# Mutations at a Designed Interface, Round by Round

The target is transcription initiation factor IIB, from candidate division MSBL1; the sequence used may be one domain of it.

Target sequence: MKKYIIVSKLICQCTRYVARFGSELNISGEAKVKAMNIIRKAQEEKLTSGKSPPGTAAGAIYIAALKCGERRTQREIAKVADITEVTVRNRYQELVEELDEEIEV

Starting binder, 84 residues: SRERAEAVENLKILVAMIKQLAQGDPLAMRYIRIVEAILENYDNPGARGKLEEVFRELEALRAKGEESIHLENLRLAIQHFFNQ

Co-folded model of the target and the binder:
């Protein structure tokens, strides 16, 4: 049992938000997949409990877009996801800190 | 339709995630590539039928105990797509 089922209710819910927000932000399919891989890692580390899928998707998109050279501002993401900039910042900071993701602003 | 296009995009994302994990599993990679090709041409007549055939093949492998975790993830992703 070295691998596990990744196609979960949470992953499927987050996929819908990543696809929608990503298209509205005009980010690449590569960035969308990277965002989903960040979310998958967060689920593996149990960092998604009690967190909303749209907020998780927004935070993951911020990191993924930066890593792909497709940076979008926290304000742009907050507007598309209909959440606050504070929520976006908190979500991506949690992901960066807990998953040891490296980003440059 | 817009709903169909969104569902296809969602499945493409899930399949791309599975593909990254399935490196080193030749049977899973074969089915993943078939599904990718179907999805790139999903507007073509018969595309859903081709995807249904892949799903039935994955079910058959599972019934024989020949599935890998990657084939099971692919089966679940396709099942989710059909249930949308």
């Amino acid at each position: 049992m070295k691998k596990y089922i990744i196609v979960s209710k949470l992953i499927c819910q987050c996929t819908r938000y990543v696809a929608r927000f990503g298209s509205e932000l005009n980010i690449s399919g590569e960035a969308k997949v990277k965002a989903m891989n960040i979310i998958r890692k967060a689920q593996e580390e149990k960092l998604t409990s009690g967190k909303s899928p749209p907020g998780t998707a927004a935070g993951a998109i911020y990191i993924a877009a930066l890593k792909c050279g497709e940076r979008r501002t926290q304000r742009e993401i907050a507007k598309v996801a209909d959440i606050t900039e504070v929520t976006v910042r908190n979500r991506y900071q949690e992901l960066v800190e807990e998953l040891d993701e490296e980003i440059e602003v | 339709s817009r709903e169909r296009a969104e569902a296809v995009e969602n499945l493409k994302i899930l399949v791309a995630m599975i593909k990254q994990l399935a490196q080193g599993d030749p049977l899973a990679m074969r089915y993943i590539r078939i599904v990718e090709a179907i999805l790139e041409n999903y507007d073509n007549p018969g595309a859903r039928g081709k995807l249904e055939e892949v799903f039935r093949e994955l079910e058959a492998l599972r019934a024989k105990g020949e599935e890998s975790i990657h084939l099971e993830n692919l089966r679940l992703a396709i099942q989710h797509f059909f249930n949308q």

All structures and binding outcomes below come from computation; nothing was measured at the bench.

1. The starting design is the best design so far, and three mutations go into its helix 1: E9M, I13M and Q20H. E9 packs on the target's A19 and forms a salt bridge with its K32. I13 sits among T15, A19, K32 and M36, and Q20 hydrogen-bonds to N37. True or false: this variant is predicted to bind the target less tightly than the best design so far does. True, and by a large margin, so the starting design is kept. The model finds no reliable docked arrangement for the variant. One likely factor is that methionine has no charge with which to hold K32, though the three mutations can't be separated.

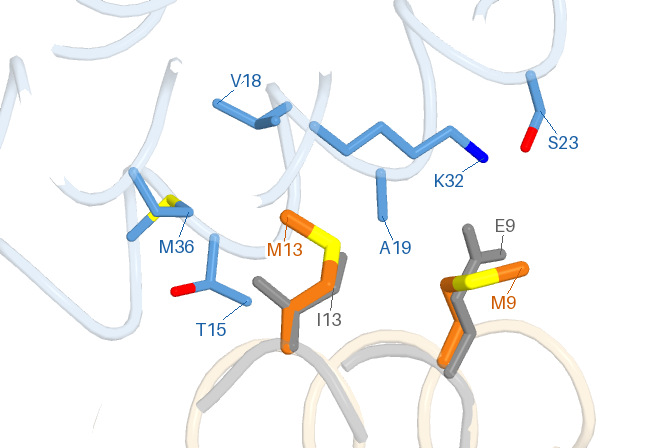
Close-up of E9M and I13M, with the old side chains gray, the new ones orange and target residues including T15, A19, K32 and M36 blue. The close-ups each come from a single predicted structure, whose polar contacts are dashed; only those that persist from model to model count as bonds in the text.

2. The next mutation is A16S, in the middle of helix 1, where A16 packs against the target's V33. Is A16S likely to make the binder stickier toward the target? Yes, it is predicted to be stickier, and S16 is carried forward. The new serine still packs on V33. The two residues are close in size, which probably explains why the contact survives, but the contacts don't show where the gain comes from.

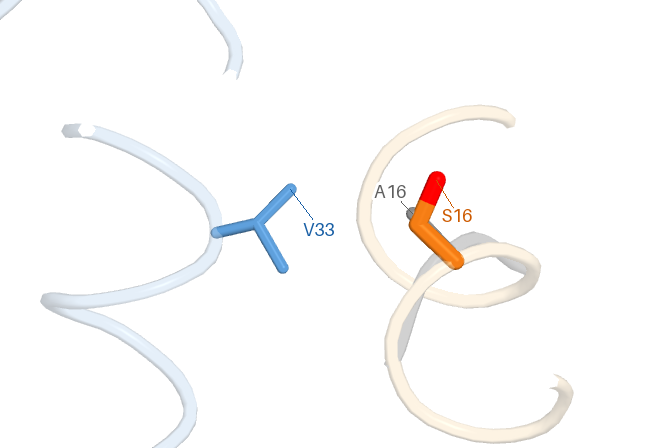
Close-up of A16S beside the target's V33.

3. Three mutations come together: S16A, which restores the original alanine against V33; K50R in helix 3, away from any steady target contact; and N73Q in helix 4. N73 packs on the target's I5 and V7, and its side chain hydrogen-bonds to the backbone of Y4, I6 and V7. If you can, please tell me: with this variant, does the binder become less sticky toward the target? No, it is predicted to become stickier, and all three mutations are carried forward. Q73 keeps its hydrogen bonds to the backbone of I6 and V7 and packs on Y4 and I5. Elsewhere, the binder's E6 gains a salt bridge with R20. That pairing of opposite charges may help, but no single mutation can be given the credit.

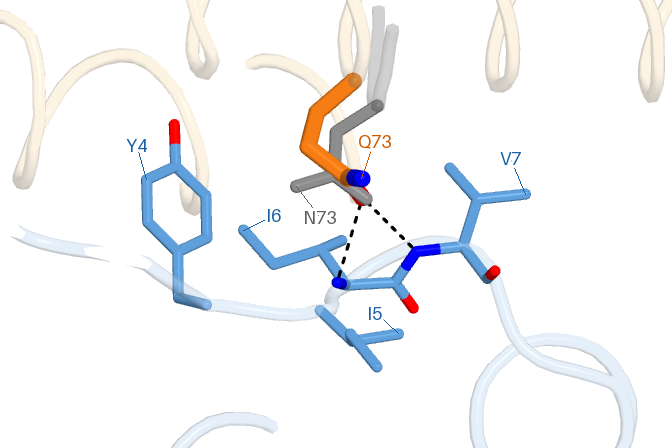
Close-up of N73Q with the target's Y4, I5, I6 and V7.

4. Now a single mutation, Q73L, at the helix 4 position whose glutamine side chain hydrogen-bonds to the backbone of I6 and V7. Does Q73L leave binding intact? No, it is predicted to impair binding severely, so Q73 stays. No dependable docked pose emerges for the variant. Leucine is similar in size but cannot hydrogen-bond through its side chain, so the loss of those bonds is the likely reason.

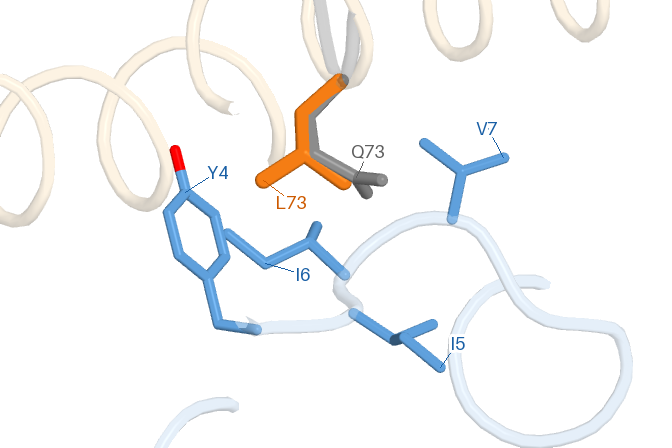
Close-up of Q73L, laid onto the earlier design's pose, with the target's Y4, I5, I6 and V7.

5. This round combines L21I at helix 1 with H70R and L76Y on helix 4. L21 packs on the target's Y4, H70 packs on and hydrogen-bonds to Y4, and L76 packs on V7. Is the combination an upgrade? No, it is predicted to be a marked downgrade, and the best design so far is unchanged. I21 touches Y4 and I6, and Y76 still meets V7, but R70 merely grazes Y4. The weakened contact at position 70 may contribute, since its hydrogen bond is gone; the other two mutations could matter as well.

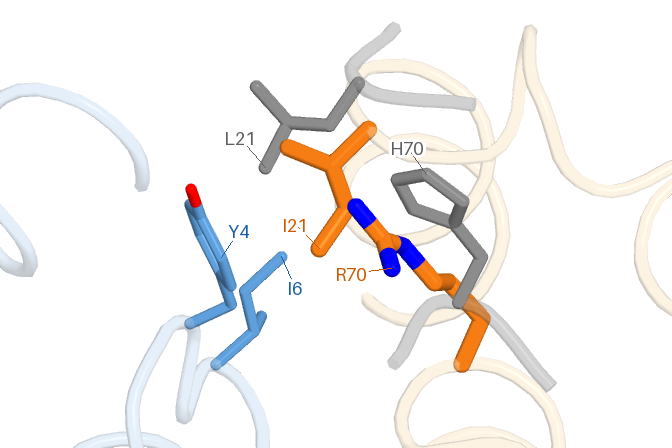
Close-up of L21I and H70R with the target's Y4 and I6.

6. The mutations are I13M and Q20F in helix 1 and H70V in helix 4. I13 packs on T15, A19, K32 and M36, Q20 hydrogen-bonds to N37, and H70 both packs on and hydrogen-bonds to Y4. Should these three go into the affinity-maturation round? No; together they are predicted to undermine binding badly, and none is kept. The model gives no trustworthy placement of the new side chains. Neither phenylalanine nor valine can replace a side-chain hydrogen bond, which is a plausible part of the problem.

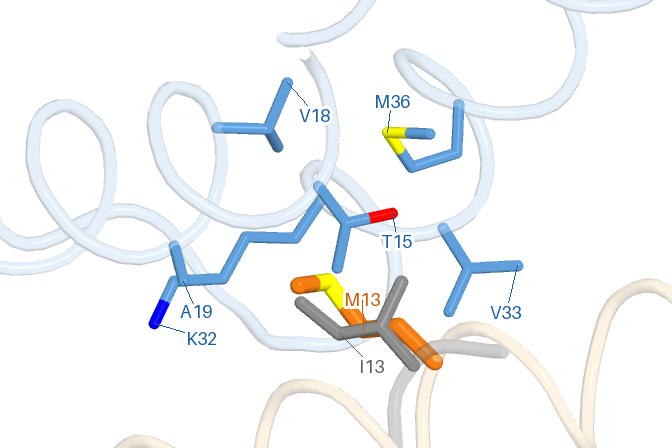
Close-up of I13M with target residues including T15, A19, K32, V33 and M36.

7. Helix 1 takes E9D, L14F and A16H at once. E9 packs on A19 and pairs with K32, L14 lightly touches I6, I11, C12 and T15, and A16 packs on V33. True or false: this variant is predicted to bind less tightly than the best design so far does. True, and far less tightly, so the design stays as it was. Its docking cannot be modelled with confidence. Phenylalanine and histidine are both bulkier than the residues they replace, and crowding is one possible reason.

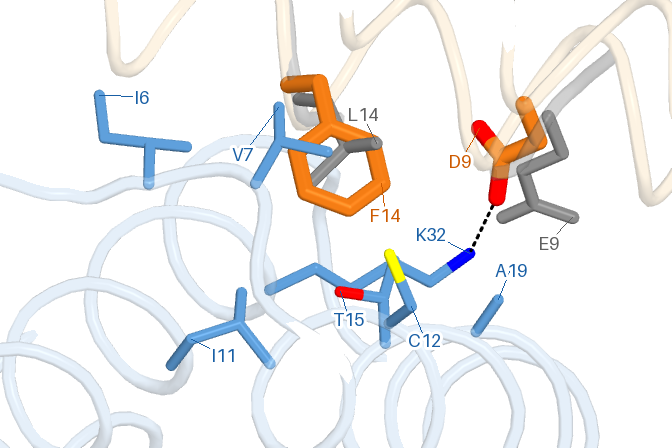
Close-up of E9D and L14F with target residues including I6, C12, T15, A19 and K32.

8. The mutations are E9M and M17L in helix 1 and H80L in helix 4. E9 holds K32 and packs on A19, M17 packs on I6, M36 and R40, and H80 packs on C12. Is this set likely to make the binder stickier toward the target? No, it is predicted to be far less sticky, and nothing is carried forward. Again no convincing pose is found. Losing the negative charge opposite K32 is a likely contributor, but the effects of M17L and H80L remain tangled with it.

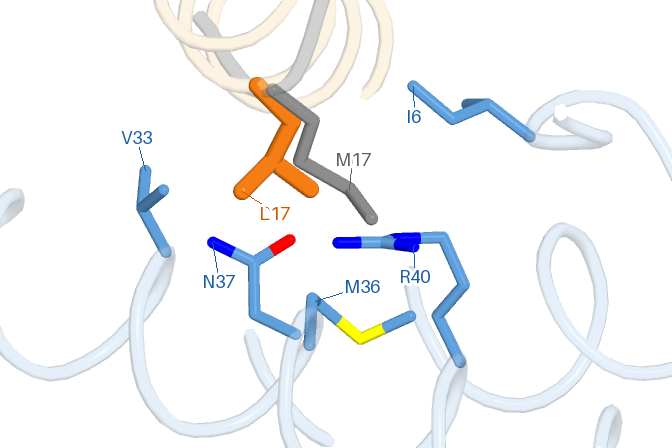
Close-up of M17L, laid onto the earlier design's pose, with the target's I6, V33, M36, N37 and R40.

9. Here E6K and E9L alter helix 1, and Q84F alters the binder's tail. E6 forms a salt bridge with R20, E9 forms one with K32 and packs on A19, and Q84 has no steady contact with the target. If you can, please tell me: does this variant become less sticky toward the target? Yes, much less sticky by prediction, and the best design so far stands. The variant has no well-defined docked position. E6K would put a positive charge near the positive R20, and E9L removes the partner of K32, so lost charge pairing is a reasonable inference.

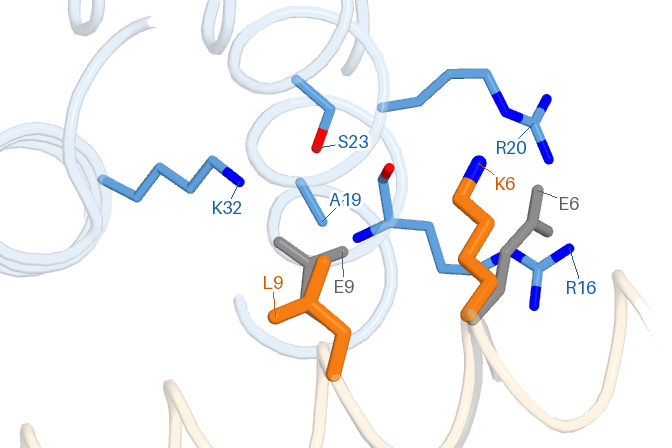
Close-up of E6K and E9L, laid onto the earlier design's pose, with the target's R16, A19, R20, S23 and K32.

10. L21Q is tried alone, near the end of helix 1, where L21 packs on the target's Y4. Does L21Q leave binding intact? No, the prediction is a large loss, and L21 is retained. Yet Q21 packs on both Y4 and I6, and L14 gains a contact with T15. Q73 exchanges its contact with I5 for one with V7. These contacts don't explain so large a drop.

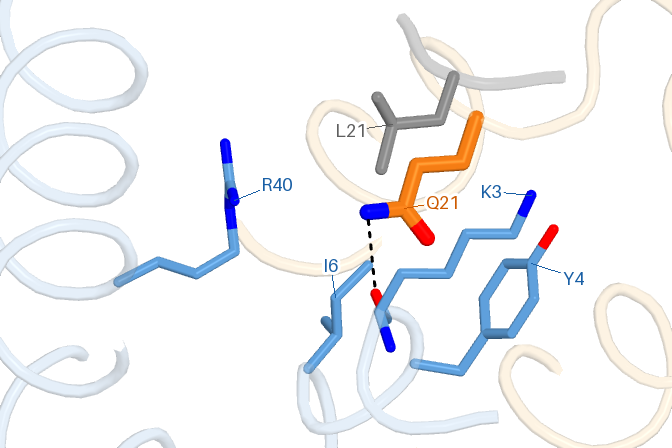
Close-up of L21Q with the target's K3, Y4, I6 and R40.

11. Three hydrophobic residues are exchanged for others: I18F and L21V in helix 1, and L76I in helix 4. I18 packs on I6, L21 on Y4 and L76 on V7. Is this an upgrade? No, it is predicted to be a severe downgrade, and the design is left alone. F18 moves to V7, V21 only skims N37 and R40, and I76 stays on V7. Contacts from M17 to I6 and from Q73 to Y4 disappear, as does H70's hydrogen bond to Y4. Valine's smaller size may explain the thin contact at position 21, but not necessarily the whole loss.

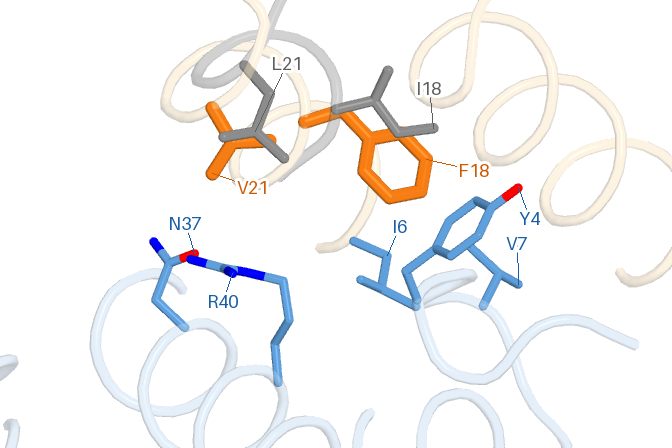
Close-up of I18F and L21V with the target's Y4, I6, V7, N37 and R40.

12. A16Q and I18L change helix 1, while L76E changes helix 4. A16 packs on V33, I18 on I6 and L76 on V7. Should these go into the affinity-maturation round? No; they are predicted to weaken binding, and they are set aside. All three new residues still find partners: Q16 meets V33, L18 meets Y4 and I6, and E76 meets V7. A charged glutamate is a poor match for oily V7, which may be part of the cost.

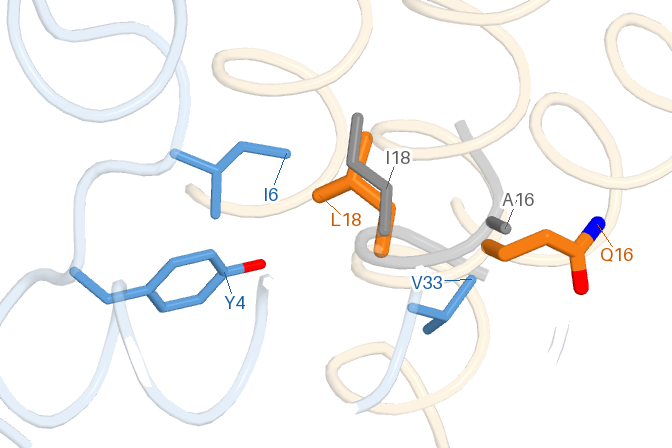
Close-up of A16Q and I18L with the target's Y4, I6 and V33.

13. N10H is a single mutation in helix 1, where N10 packs on the target's T15 and R16. True or false: the N10H variant is predicted to bind less tightly than the best design so far does. True, and far less tightly, so N10 remains. H10 still packs on T15 and R16, adds C12, and hydrogen-bonds to that residue's backbone. The contact list looks richer, so it doesn't account for the result.

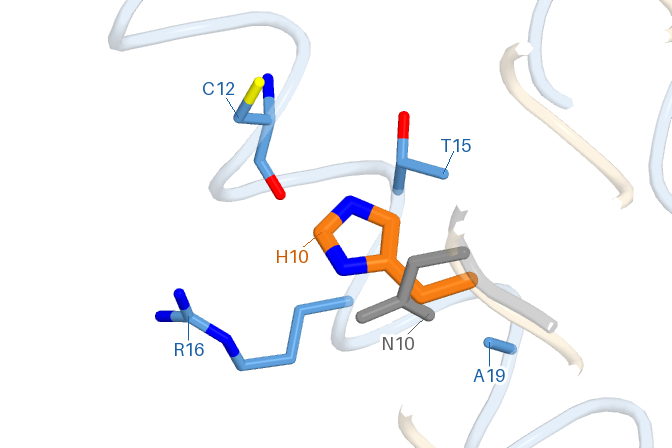
Close-up of N10H with the target's C12, T15, R16 and A19.

14. L14F and M17L in helix 1 join L76M in helix 4. L14 lightly touches I6, I11, C12 and T15, M17 packs on I6, M36 and R40, and L76 packs on V7. Is this variant likely to be stickier toward the target? No, it is predicted to be far less sticky, and the design carries on without it. The model cannot settle how it docks. All the new residues are hydrophobic, so a change of shape rather than of polarity is the likelier trouble.

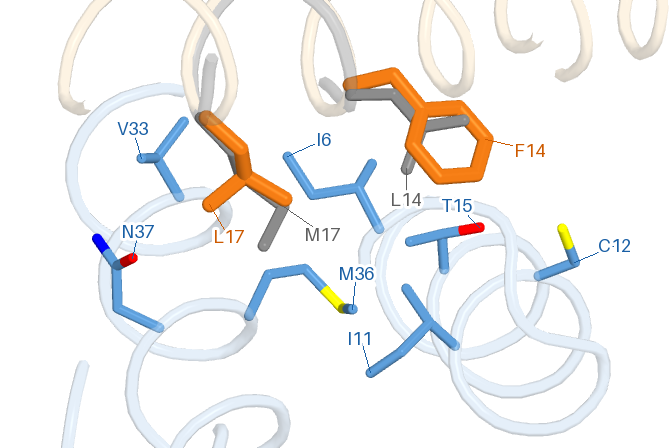
Close-up of L14F and M17L with target residues including I6, C12, T15, M36 and N37.

15. E9D now stands alone, at the helix 1 position where E9 packs on A19 and forms a salt bridge with K32. If you can, please tell me: does the binder become less sticky toward the target? Yes, it is predicted to be less sticky, and E9 is kept. D9 makes no steady contact with the target. Aspartate carries the same charge on a shorter side chain, so it probably falls short of K32.

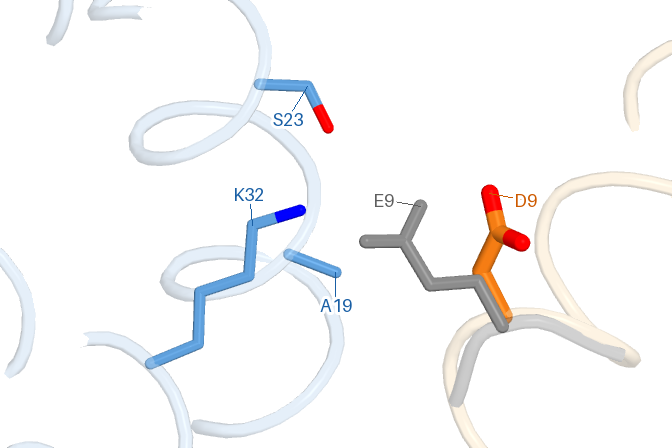
Close-up of E9D with the target's A19, S23 and K32.

16. The last three mutations, R4E, N10A and L21Q, all lie in helix 1. R4 has no steady target contact, N10 packs on T15 and R16, and L21 packs on Y4. Does this combination leave binding intact? Yes, and it is predicted to improve it, so all three are carried forward. E4 still touches nothing steadily, A10 keeps T15 and R16, and Q21 only brushes K3, I6 and R40. E6 now forms a salt bridge with R16 and packs on R20, though it lies near the like-charged E24. The new charge pairing may help, but the mutations' separate effects are unknown.

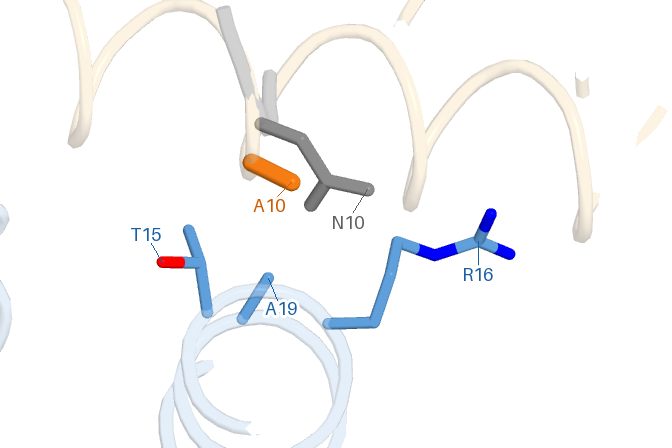
Close-up of N10A with the target's T15, R16 and A19.

The best design overall is the one from round 16, predicted to bind far better than the start.

Final binder: SREEAEAVEALKILVAMIKQQAQGDPLAMRYIRIVEAILENYDNPGARGRLEEVFRELEALRAKGEESIHLEQLRLAIQHFFNQ

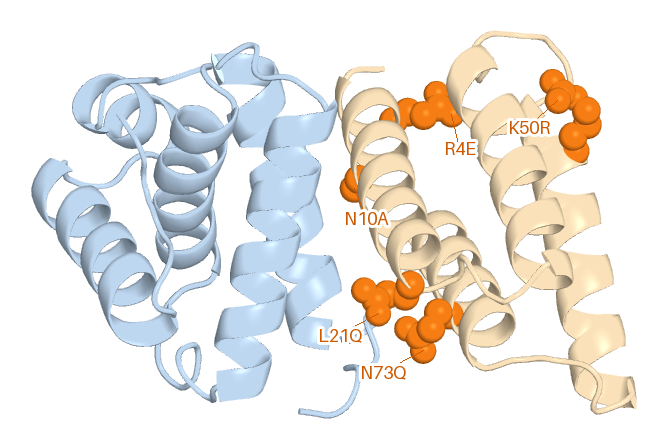
The whole final complex, with the target pale blue, the binder pale orange and the side chains that differ from the start shown as orange spheres.

What does this target want from a binder? The predictions favor a helix 1 that offers negative charge to the target's basic residues and hydrophobic side chains to the surface between them. Position 9 calls for glutamate: aspartate alone is predicted to be worse, and methionine and leucine appear only in losing combinations. Glutamate at 6 suits R16 and R20; lysine there was tried only in a losing group.

Keep I13, L14 and M17, whose replacements all came in losing groups, so their individual costs are unproven. Q20, which bonds to N37, deserves the same caution. Position 16 accepts alanine or serine, while histidine and glutamine there belong to losing sets. At position 10, avoid histidine; alanine fits within the final combination.

On helix 4, position 73 needs a side chain that can hydrogen-bond to the backbone of I6 and V7. Glutamine serves in the final design, and leucine alone is predicted to be very costly. Leucine at 76 and histidine at 80 are sensible to keep, though no round tests either alone. Position 21 warns against fixed rules: glutamine is predicted to hurt by itself, yet it belongs to the best design.